Side-chain swaps in a nanobody against a polyketide cyclase

A lysine stands out at the edge of a greasy stretch of helix on the target, a polyketide cyclase from Actinomycetes. Its positive charge, the leucines and isoleucine beside it, and nearby proline-bearing loops made up much of the site facing the binder, a nanobody. All structures and outcomes here were computed from a structural model, so they are plausible predictions that no measurement has confirmed.

Target sequence: MIEVTRTAKAAPERVWALLSDIEKWPALLPTFNQITRLDGTGPIGIGTKFDVRQPGLPKAVYQITDWEPGKLFTWQSQAPGVVTTASHRVEPTADGTRIVLTLDWTGPLARISTLLLGRKARRYVSSEAEHIAQAAEDGEGTD

Starting nanobody: QVQLVESGGGLVQPGRSLRLSCAASGYDFSLLFMAWYRQAPGKQRELVASISDDGITYYADSVKGRFTISRDNGKNTVYLQMNSLKPEDTAVYYCNVFFNDYWGQGTQVTVSS

Backbone model:
């Protein structure tokens, strides 16, 4: 399991607004080329699906499996022999926000997936945390 | 769509070598994670070797030290060098894009005296 933390000098609500606006990630995060919502235009929640395209990775469909506004969301992608689970948590701190991003592989091919993908995935997750934190800090007081 | 074409199979005697090739098209090969699987008669398809886009490799214990997976991104091709072949290596060998359901048609390898 990969876990990355990054603090941001920005309100937790502002960090969550950036983090939860998933369709805007390609404009914000260099680790995403395209994200397309597959299931209409209603509020995002458990079951919402996205077609996700990232540099150097096959396209994947991620589905929301946990949605706690202002706090946490989790999504999963299923591939032959492996499930990818990623969580995105926002935690208030005394002077801002802690961003906690996790990524885990489960299934028969999980150990092989960790071997083959682990370094790239850690780099991508670290980049995501950094860019969310920076965008939140840059936009502080403008929302 | 990714298209995968395996070649290089054949009938060989135990102890000899074969080199399998898999040509990929319809996608940026330099971004793909590639794998070789095999399926012997009456058995389930099993992972033999895989290689990441940046060259990290995995081998099943049954082939470790004898088989080498490699890639040539300039030719959009992944290879499986199979040395010291044993009758137990007899199978149809399949090229696969790892994490995806893209498969080649397979190439038969038969190791028999």
């Amino acid at each position: 399991m990969i876990e990355v933390t990054r603090t941001a000098k920005a309100a937790p609500e502002r960090v969550w607004a950036l983090l939860s606006d998933i369709e805007k990630w390609p404009a914000l995060l260099p680790t995403f080329n395209q994200i397309t919502r597959l299931d209409g235009t209603g509020p995002i929640g458990i079951g919402t699906k996205f077609d996700v395209r990232q540099p150097g990775l096959p396209k994947a469909v991620y589905q929301i499996t946990d949605w706690e506004p202002g706090k946490l969301f989790t999504w999963q992608s299923q591939a032959p022999g492996v499930v990818t689970t990623a969580s995105h948590r926002v935690e208030p701190t005394a002077d801002g926000t802690r961003i906690v991003l996790t990524l885990d592989w489960t299934g028969p091919l999980a150990r092989i997936s960790t071997l083959l993908l682990g370094r790239k995935a850690r780099r991508y997750v670290s980049s995501e945390a950094e860019h969310i934190a920076q965008a939140a800090e840059d936009g502080e007081g403008t929302d | 769509q990714v298209q995968l074409v395996e070649s290089g199979g054949g009938l060989v005697q135990p102890g000899r070598s074969l080199r399998l090739s898999c040509a990929a098209s319809g996608y940026d090969f330099s971004l793909l994670f590639m794998a070789w699987y095999r399926q012997a008669p009456g058995k389930q398809r099993e992972l033999v070797a895989s290689i990441s886009d940046d060259g990290i490799t995995y081998y099943a214990d049954s082939v470790k030290g004898r088989f080498t997976i490699s890639r040539d991104n300039g030719k959009n091709t992944v290879y499986l060098q199979m040395n010291s072949l044993k009758p137990e290596d007899t199978a149809v060998y399949y090229c696969n894009v790892f994490f995806n359901d893209y498969w080649g048609q397979g190439t038969q390898v038969t190791v028999s005296s």

Residues are numbered sequentially along each chain, not by an antibody scheme. At the start, the binder's D53 in CDR2 formed a salt bridge with that lysine, K120. The binder's F33 in CDR1, L47 in the framework, and I56 and Y58 in CDR2 together covered the target's I112, L115, L116 and L117. In CDR3, F98 lay against the target's L109, I112 and L116, and F99 against its V82, S113 and L117. Each variant was made from the working design, meaning the best nanobody so far, and compared with it.

1. The swaps D54->E in CDR2 and N100->Y in CDR3 together gave a large predicted gain. D54 had held no steady contact, whereas the glutamate, longer by one carbon, lay along the target's K120 and formed a salt bridge with its R123. N100 had only grazed the target's P58, K59 and P80; the tyrosine rested on P58 and hydrogen-bonded to the backbone of K59. Better reach toward a positive charge and an aromatic ring against a proline are both plausible benefits, though this variant did not separate them. Both swaps entered the working design.

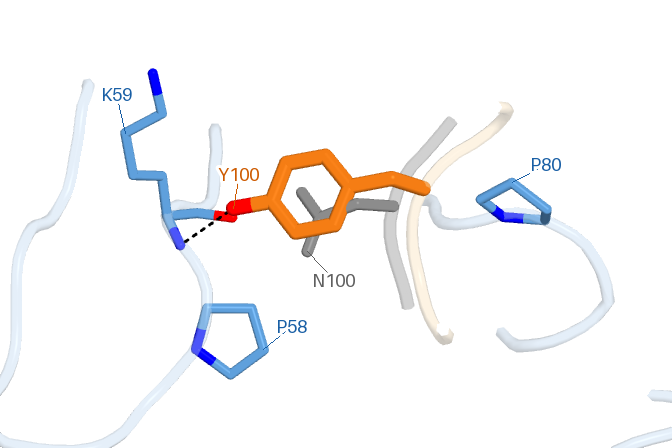
The swap N100->Y, with the old side chain in gray, the new one in orange and the target's P58, K59 and P80 in blue. These views use one predicted model apiece and draw its polar contacts as dashes; the text counts only contacts that most of the models share.

2. With I56->W in CDR2, predicted affinity decreased. The isoleucine had sat against the target's L116, while the tryptophan lay against its R119 instead. The bulky ring probably gave up a well-matched hydrophobic contact for a less useful one with a charged residue. The working design kept I56.

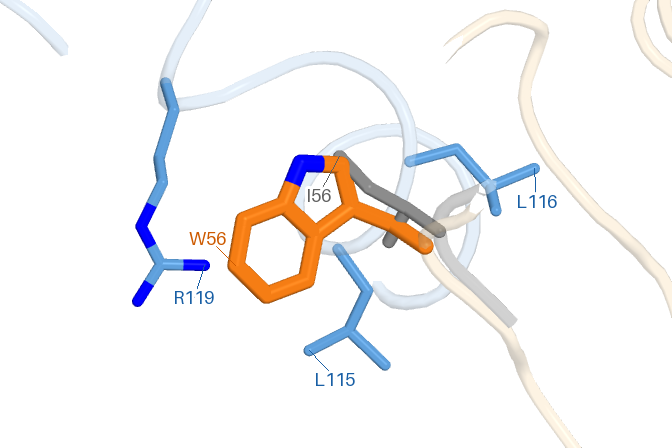
The swap I56->W beside the target's L115, L116 and R119.

3. Combining Y27->F in CDR1 with T57->G in CDR2 was computed to be unfavorable. Y27 had brushed the target's K59, and the phenylalanine found no lasting partner. Binder position 57 stayed at the fringe of the target's L115 as either threonine or glycine. These small contact changes do not explain the result. Glycine can loosen a backbone, but neither swap was tested alone, and both were dropped.

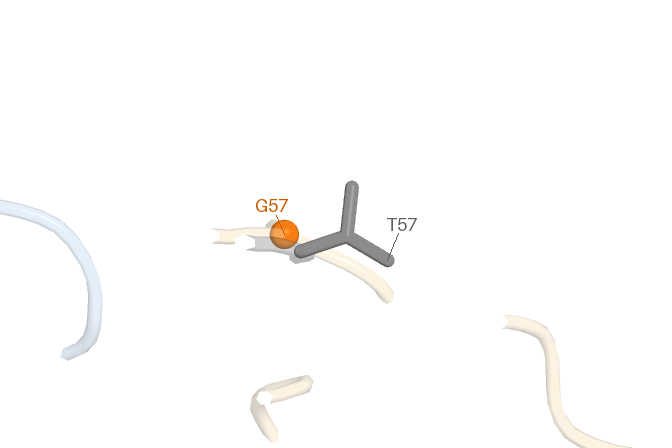
The swap T57->G, with no target residue near enough to be drawn.

4. A variant carrying F33->I in CDR1 and F99->V in CDR3 was predicted to bind more weakly. The isoleucine still met the target's L116 and L117, as F33 had. F99, however, had spanned the target's P58, V82, S113 and L117, and valine reached only V82. The binder's F98 picked up S113, apparently without making up the difference. The smaller side chains probably left the surface between the target's helix and loop less well filled, and neither was kept.

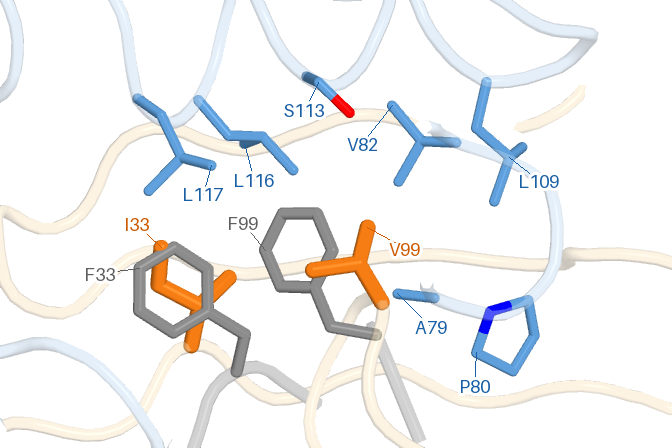
The swaps F99->V and F33->I with the target's A79, P80, V82, L109, S113, L116 and L117.

5. A large predicted loss followed from E54->D in CDR2 together with F99->M in CDR3. The shorter acid formed a salt bridge with the target's R119, giving up the glutamate's contacts with K120 and R123. Methionine retained the target's V82 and L117 and reached W105, but left P58 and S113. Elsewhere, the binder's L32 and V97 gained contact with the target's P58, and the binder's F98 with the target's S113. Meanwhile the binder's Y58 came away from the target's L115, and its Y100 lost the backbone hydrogen bond. New contacts can thus accompany a poorer interface, and the working design stayed as it was.

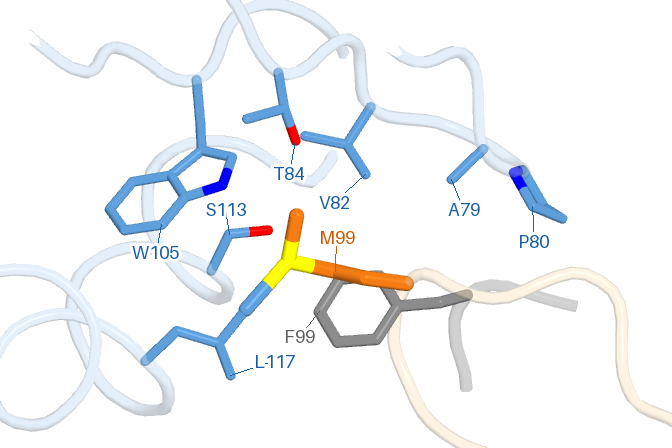
The swap F99->M among the target's A79, P80, V82, T84, W105, S113 and L117.

6. On its own, F99->M was expected to hurt. Methionine again touched the target's V82 and L117, this time adding A79, while P58 and S113 slipped out of reach. A flexible chain seems to fill this space less well than a flat, rigid ring, even though both are hydrophobic. The predicted loss was smaller than in variant 5, which suggests that shortening the binder's E54 had carried a cost of its own. F99 was retained.

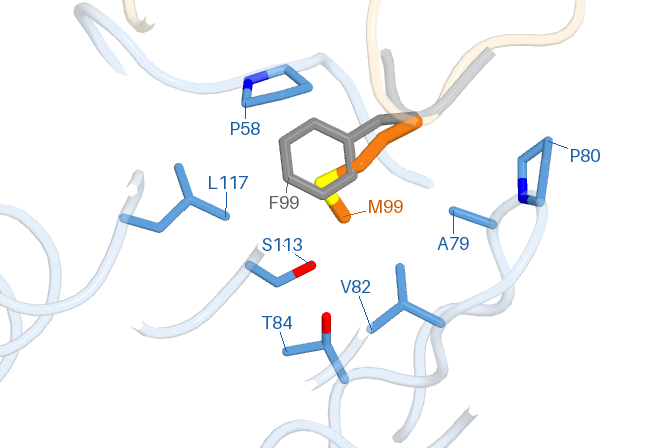
The swap F99->M with the target's P58, A79, P80, V82, T84, S113 and L117.

7. Predicted affinity decreased when F99->M was paired with its CDR3 neighbor Y100->H. Of the phenylalanine's partners on the target, methionine held only V82 and L117. Histidine still leaned on the target's P58 but lacked the tyrosine's hydrogen bond to the K59 backbone, perhaps because it is shorter. Since F99->M alone had already given a predicted loss, the histidine's share was unclear. Neither swap was carried forward.

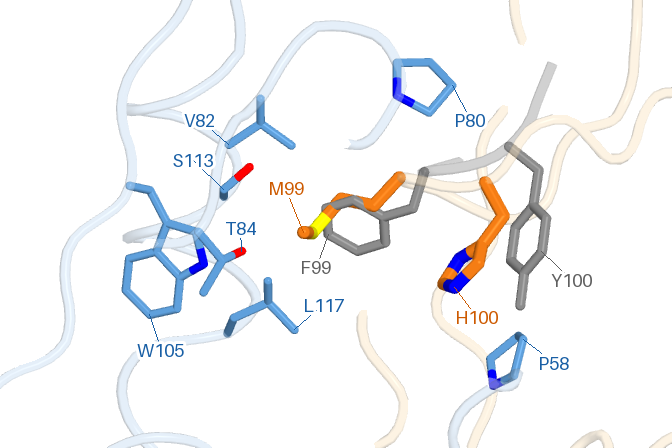
The swaps F99->M and Y100->H near the target's P58, P80, V82, T84, W105, S113 and L117.

8. The pair F33->L and F99->V was computed to be strongly unfavorable. Leucine preserved the contacts with the target's L116 and L117, valine reached only the target's V82, and the binder's F98 again picked up the target's S113. This variant differed from variant 4 only in having leucine rather than isoleucine at binder position 33, yet its predicted loss was larger. Side-chain shape may matter there, but the contacts do not reveal how. Both swaps were discarded.

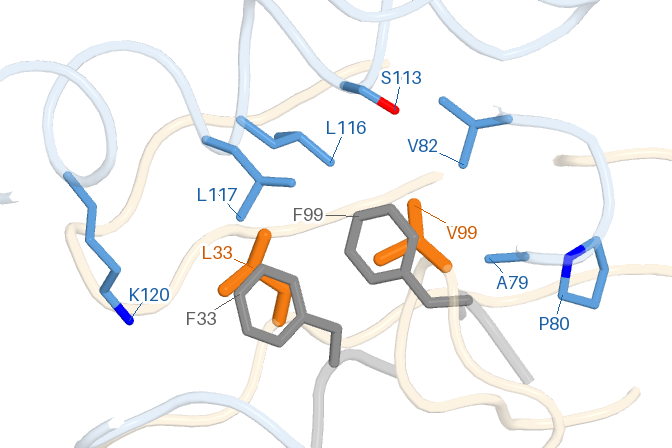
The swaps F99->V and F33->L with the target's A79, P80, V82, S113, L116, L117 and K120.

9. With D53->Y in CDR2 and Y100->L in CDR3, the nanobody was predicted to bind much more weakly. D53 had formed the salt bridge to the target's K120, and Y100 had engaged the target's P58 and the K59 backbone. The variant could not be placed reliably on the target, so its new contacts were unknown. Tyrosine lacks the charge for a salt bridge and a leucine side chain cannot hydrogen-bond, so either swap could have contributed. Neither was adopted.

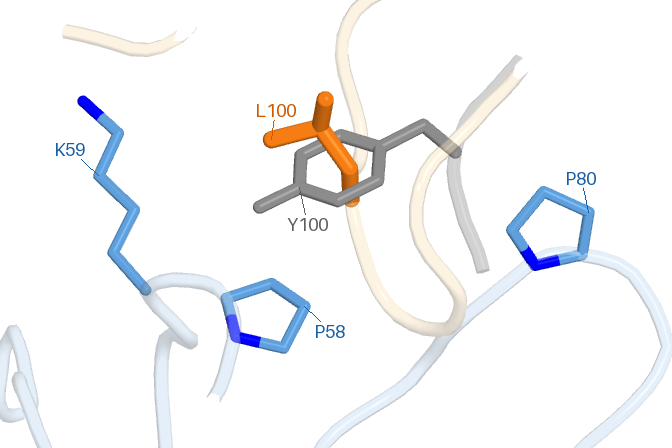
The swap Y100->L beside the target's P58, K59 and P80.

10. The swaps I56->V in CDR2 and D101->Y in CDR3 produced a predicted loss. Valine touched the target's L115 as well as L116, the isoleucine's partner. The tyrosine settled against the target's P80, which the aspartate had only skimmed. The contacts therefore looked no poorer and do not account for the outcome, a reminder that touching more of a target need not improve the fit. The working design was unchanged.

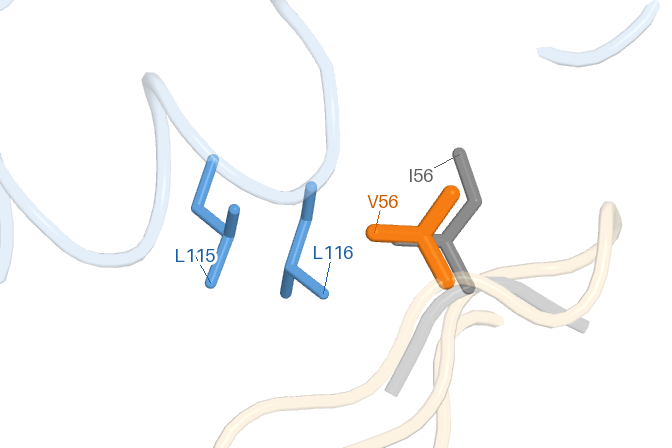
The swap I56->V next to the target's L115 and L116.

11. Predicted affinity decreased sharply with the single swap F99->G. Glycine removed the whole side chain that had bridged the target's P58, V82, S113 and L117, and the model found no trustworthy arrangement for the complex. An empty hydrophobic space and a floppier CDR3 are both reasonable explanations. Alongside the milder result for methionine, this suggested that a partial filler was better than none, and the ring better still. F99 stayed.

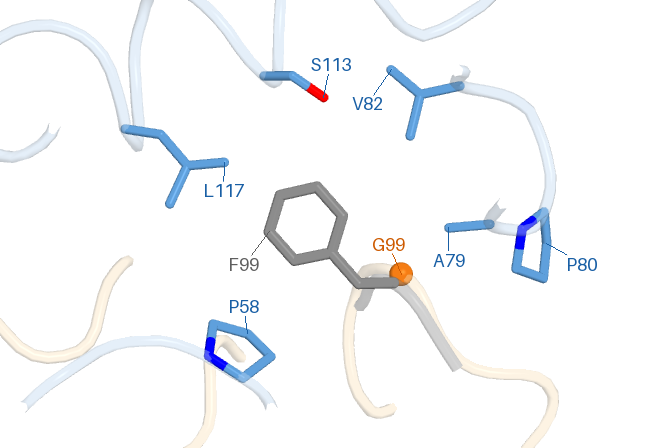
The swap F99->G with the target's P58, A79, P80, V82, S113 and L117.

12. Making D53->E and Y100->W together was expected to hurt greatly. The old residues had supplied the salt bridge to the target's K120 and the contacts with its P58 and K59; where the new ones sat was too uncertain to describe. Each swap kept the chemical class, acid for acid and aromatic for aromatic, while adding size. At least one of these positions may therefore depend on exact geometry, although the pairing hid which. Both swaps were left behind.

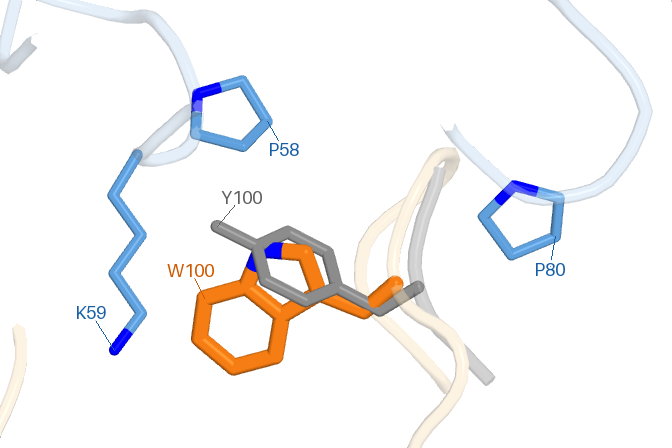
The swap Y100->W near the target's P58, K59 and P80.

13. The variant with F33->Y in CDR1 was predicted to bind more tightly. The ring kept its place against the target's L116 and L117 and now also met P58. The tyrosine additionally hydrogen-bonded to the target's K120 and to the backbone of its G56. Because this swap came alone, the predicted gain can be assigned to it. The added hydroxyl probably found polar partners at the rim of the hydrophobic patch without sacrificing the ring's fit. Y33 joined the working design.

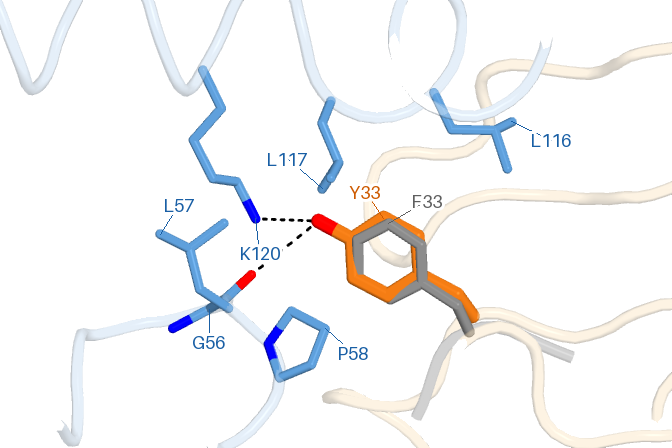
The swap F33->Y among the target's G56, L57, P58, L116, L117 and K120.

14. In CDR3, F98->Y with F99->M brought a large predicted loss. F98 had lain against the target's L109, I112 and L116. The tyrosine lay against I112, S113 and L116, with hydrogen bonds to the backbones of L109 and S113 and to the S113 side chain. Methionine held only the target's V82 and L117. Farther away, the binder's Y33 lost its bond to the target's G56, and the binder's E54 no longer rested along the target's K120. The new hydrogen bonds may have come at the price of a shifted interface, but F98->Y was never tested alone. Neither swap was kept.

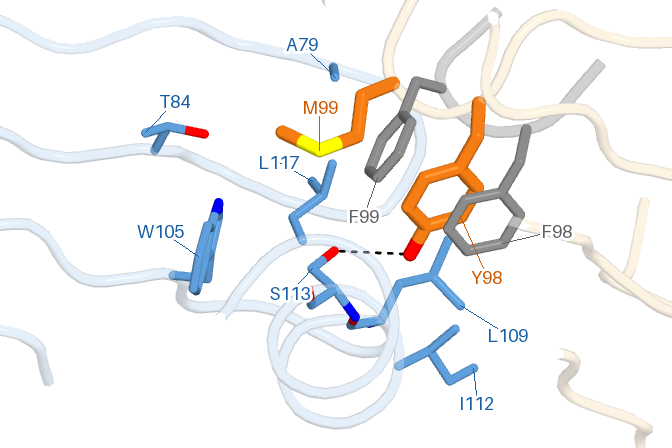
The swaps F99->M and F98->Y with the target's A79, T84, W105, L109, I112, S113 and L117.

15. Together, L31->E in CDR1 and D101->N in CDR3 were computed to be favorable. The leucine had made only glancing contact with the target's G56, and the glutamate sat more fully against it. Binder position 101 remained at the margin of the target's P80. The closer contact may have helped, as may a polar residue in place of a greasy one at the edge of the interface, but the credit cannot be divided between the swaps. Both were carried into the working design.

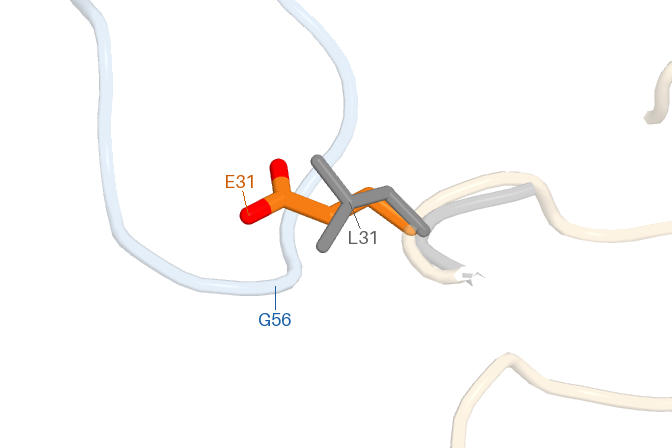
The swap L31->E beside the target's G56.

16. Predicted affinity decreased steeply with Y33->F and F99->M. Without its hydroxyl, binder residue 33 kept the target's L116 and L117 but lost P58 and the hydrogen bonds to G56 and K120. Methionine touched the target's P58, A79, V82 and L117, while contact with S113 passed to the binder's F98. The result agreed with the single swaps in variants 6 and 13, so both changes probably contributed. The working design kept Y33 and F99.

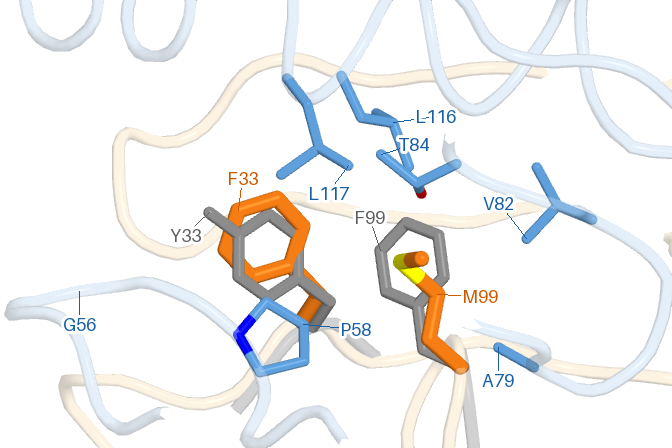
The swaps F99->M and Y33->F with the target's G56, P58, A79, V82, T84, L116 and L117.

The best design overall was variant 15, which carried L31->E, F33->Y, D54->E, N100->Y and D101->N. It was predicted to bind much more tightly than the starting nanobody, and its interface was modelled with confidence.

Final nanobody: QVQLVESGGGLVQPGRSLRLSCAASGYDFSELYMAWYRQAPGKQRELVASISDEGITYYADSVKGRFTISRDNGKNTVYLQMNSLKPEDTAVYYCNVFFYNYWGQGTQVTVSS

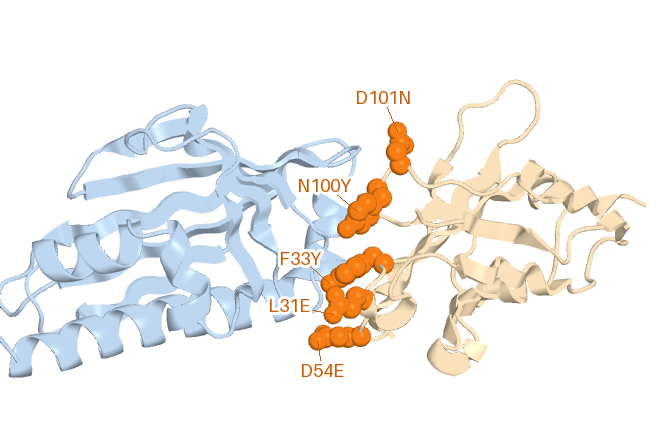
The whole final complex, with the target in pale blue, the binder in pale orange and the side chains that differ from the start as orange spheres.

Against this target, the predictions favor an aromatic center on the binder. Phenylalanine at position 99 spans the target's P58, V82, S113 and L117. Tyrosine suits positions 33 and 100, where a ring can cover hydrophobic surface while the residue hydrogen-bonds to the target's loop backbone. Around them, the binder's L47, I56, Y58 and F98 provide hydrophobic cover for the helix. At the helix's charged edge, the predictions favor acids of suitable reach: aspartate at binder position 53 for the target's K120, and glutamate at 54 for its R123. The binder's E31 and N101 are supported only as a pair.

The predictions argue against replacing the binder's F99 with a smaller or more flexible residue, and against tryptophan at position 56. Aliphatic residues at 33, tyrosine at 98 and replacements for D53 or Y100 also appeared only in variants with predicted losses, although always alongside another swap. Overall, the model favors new polar contacts at the rim that leave the aromatic center in place.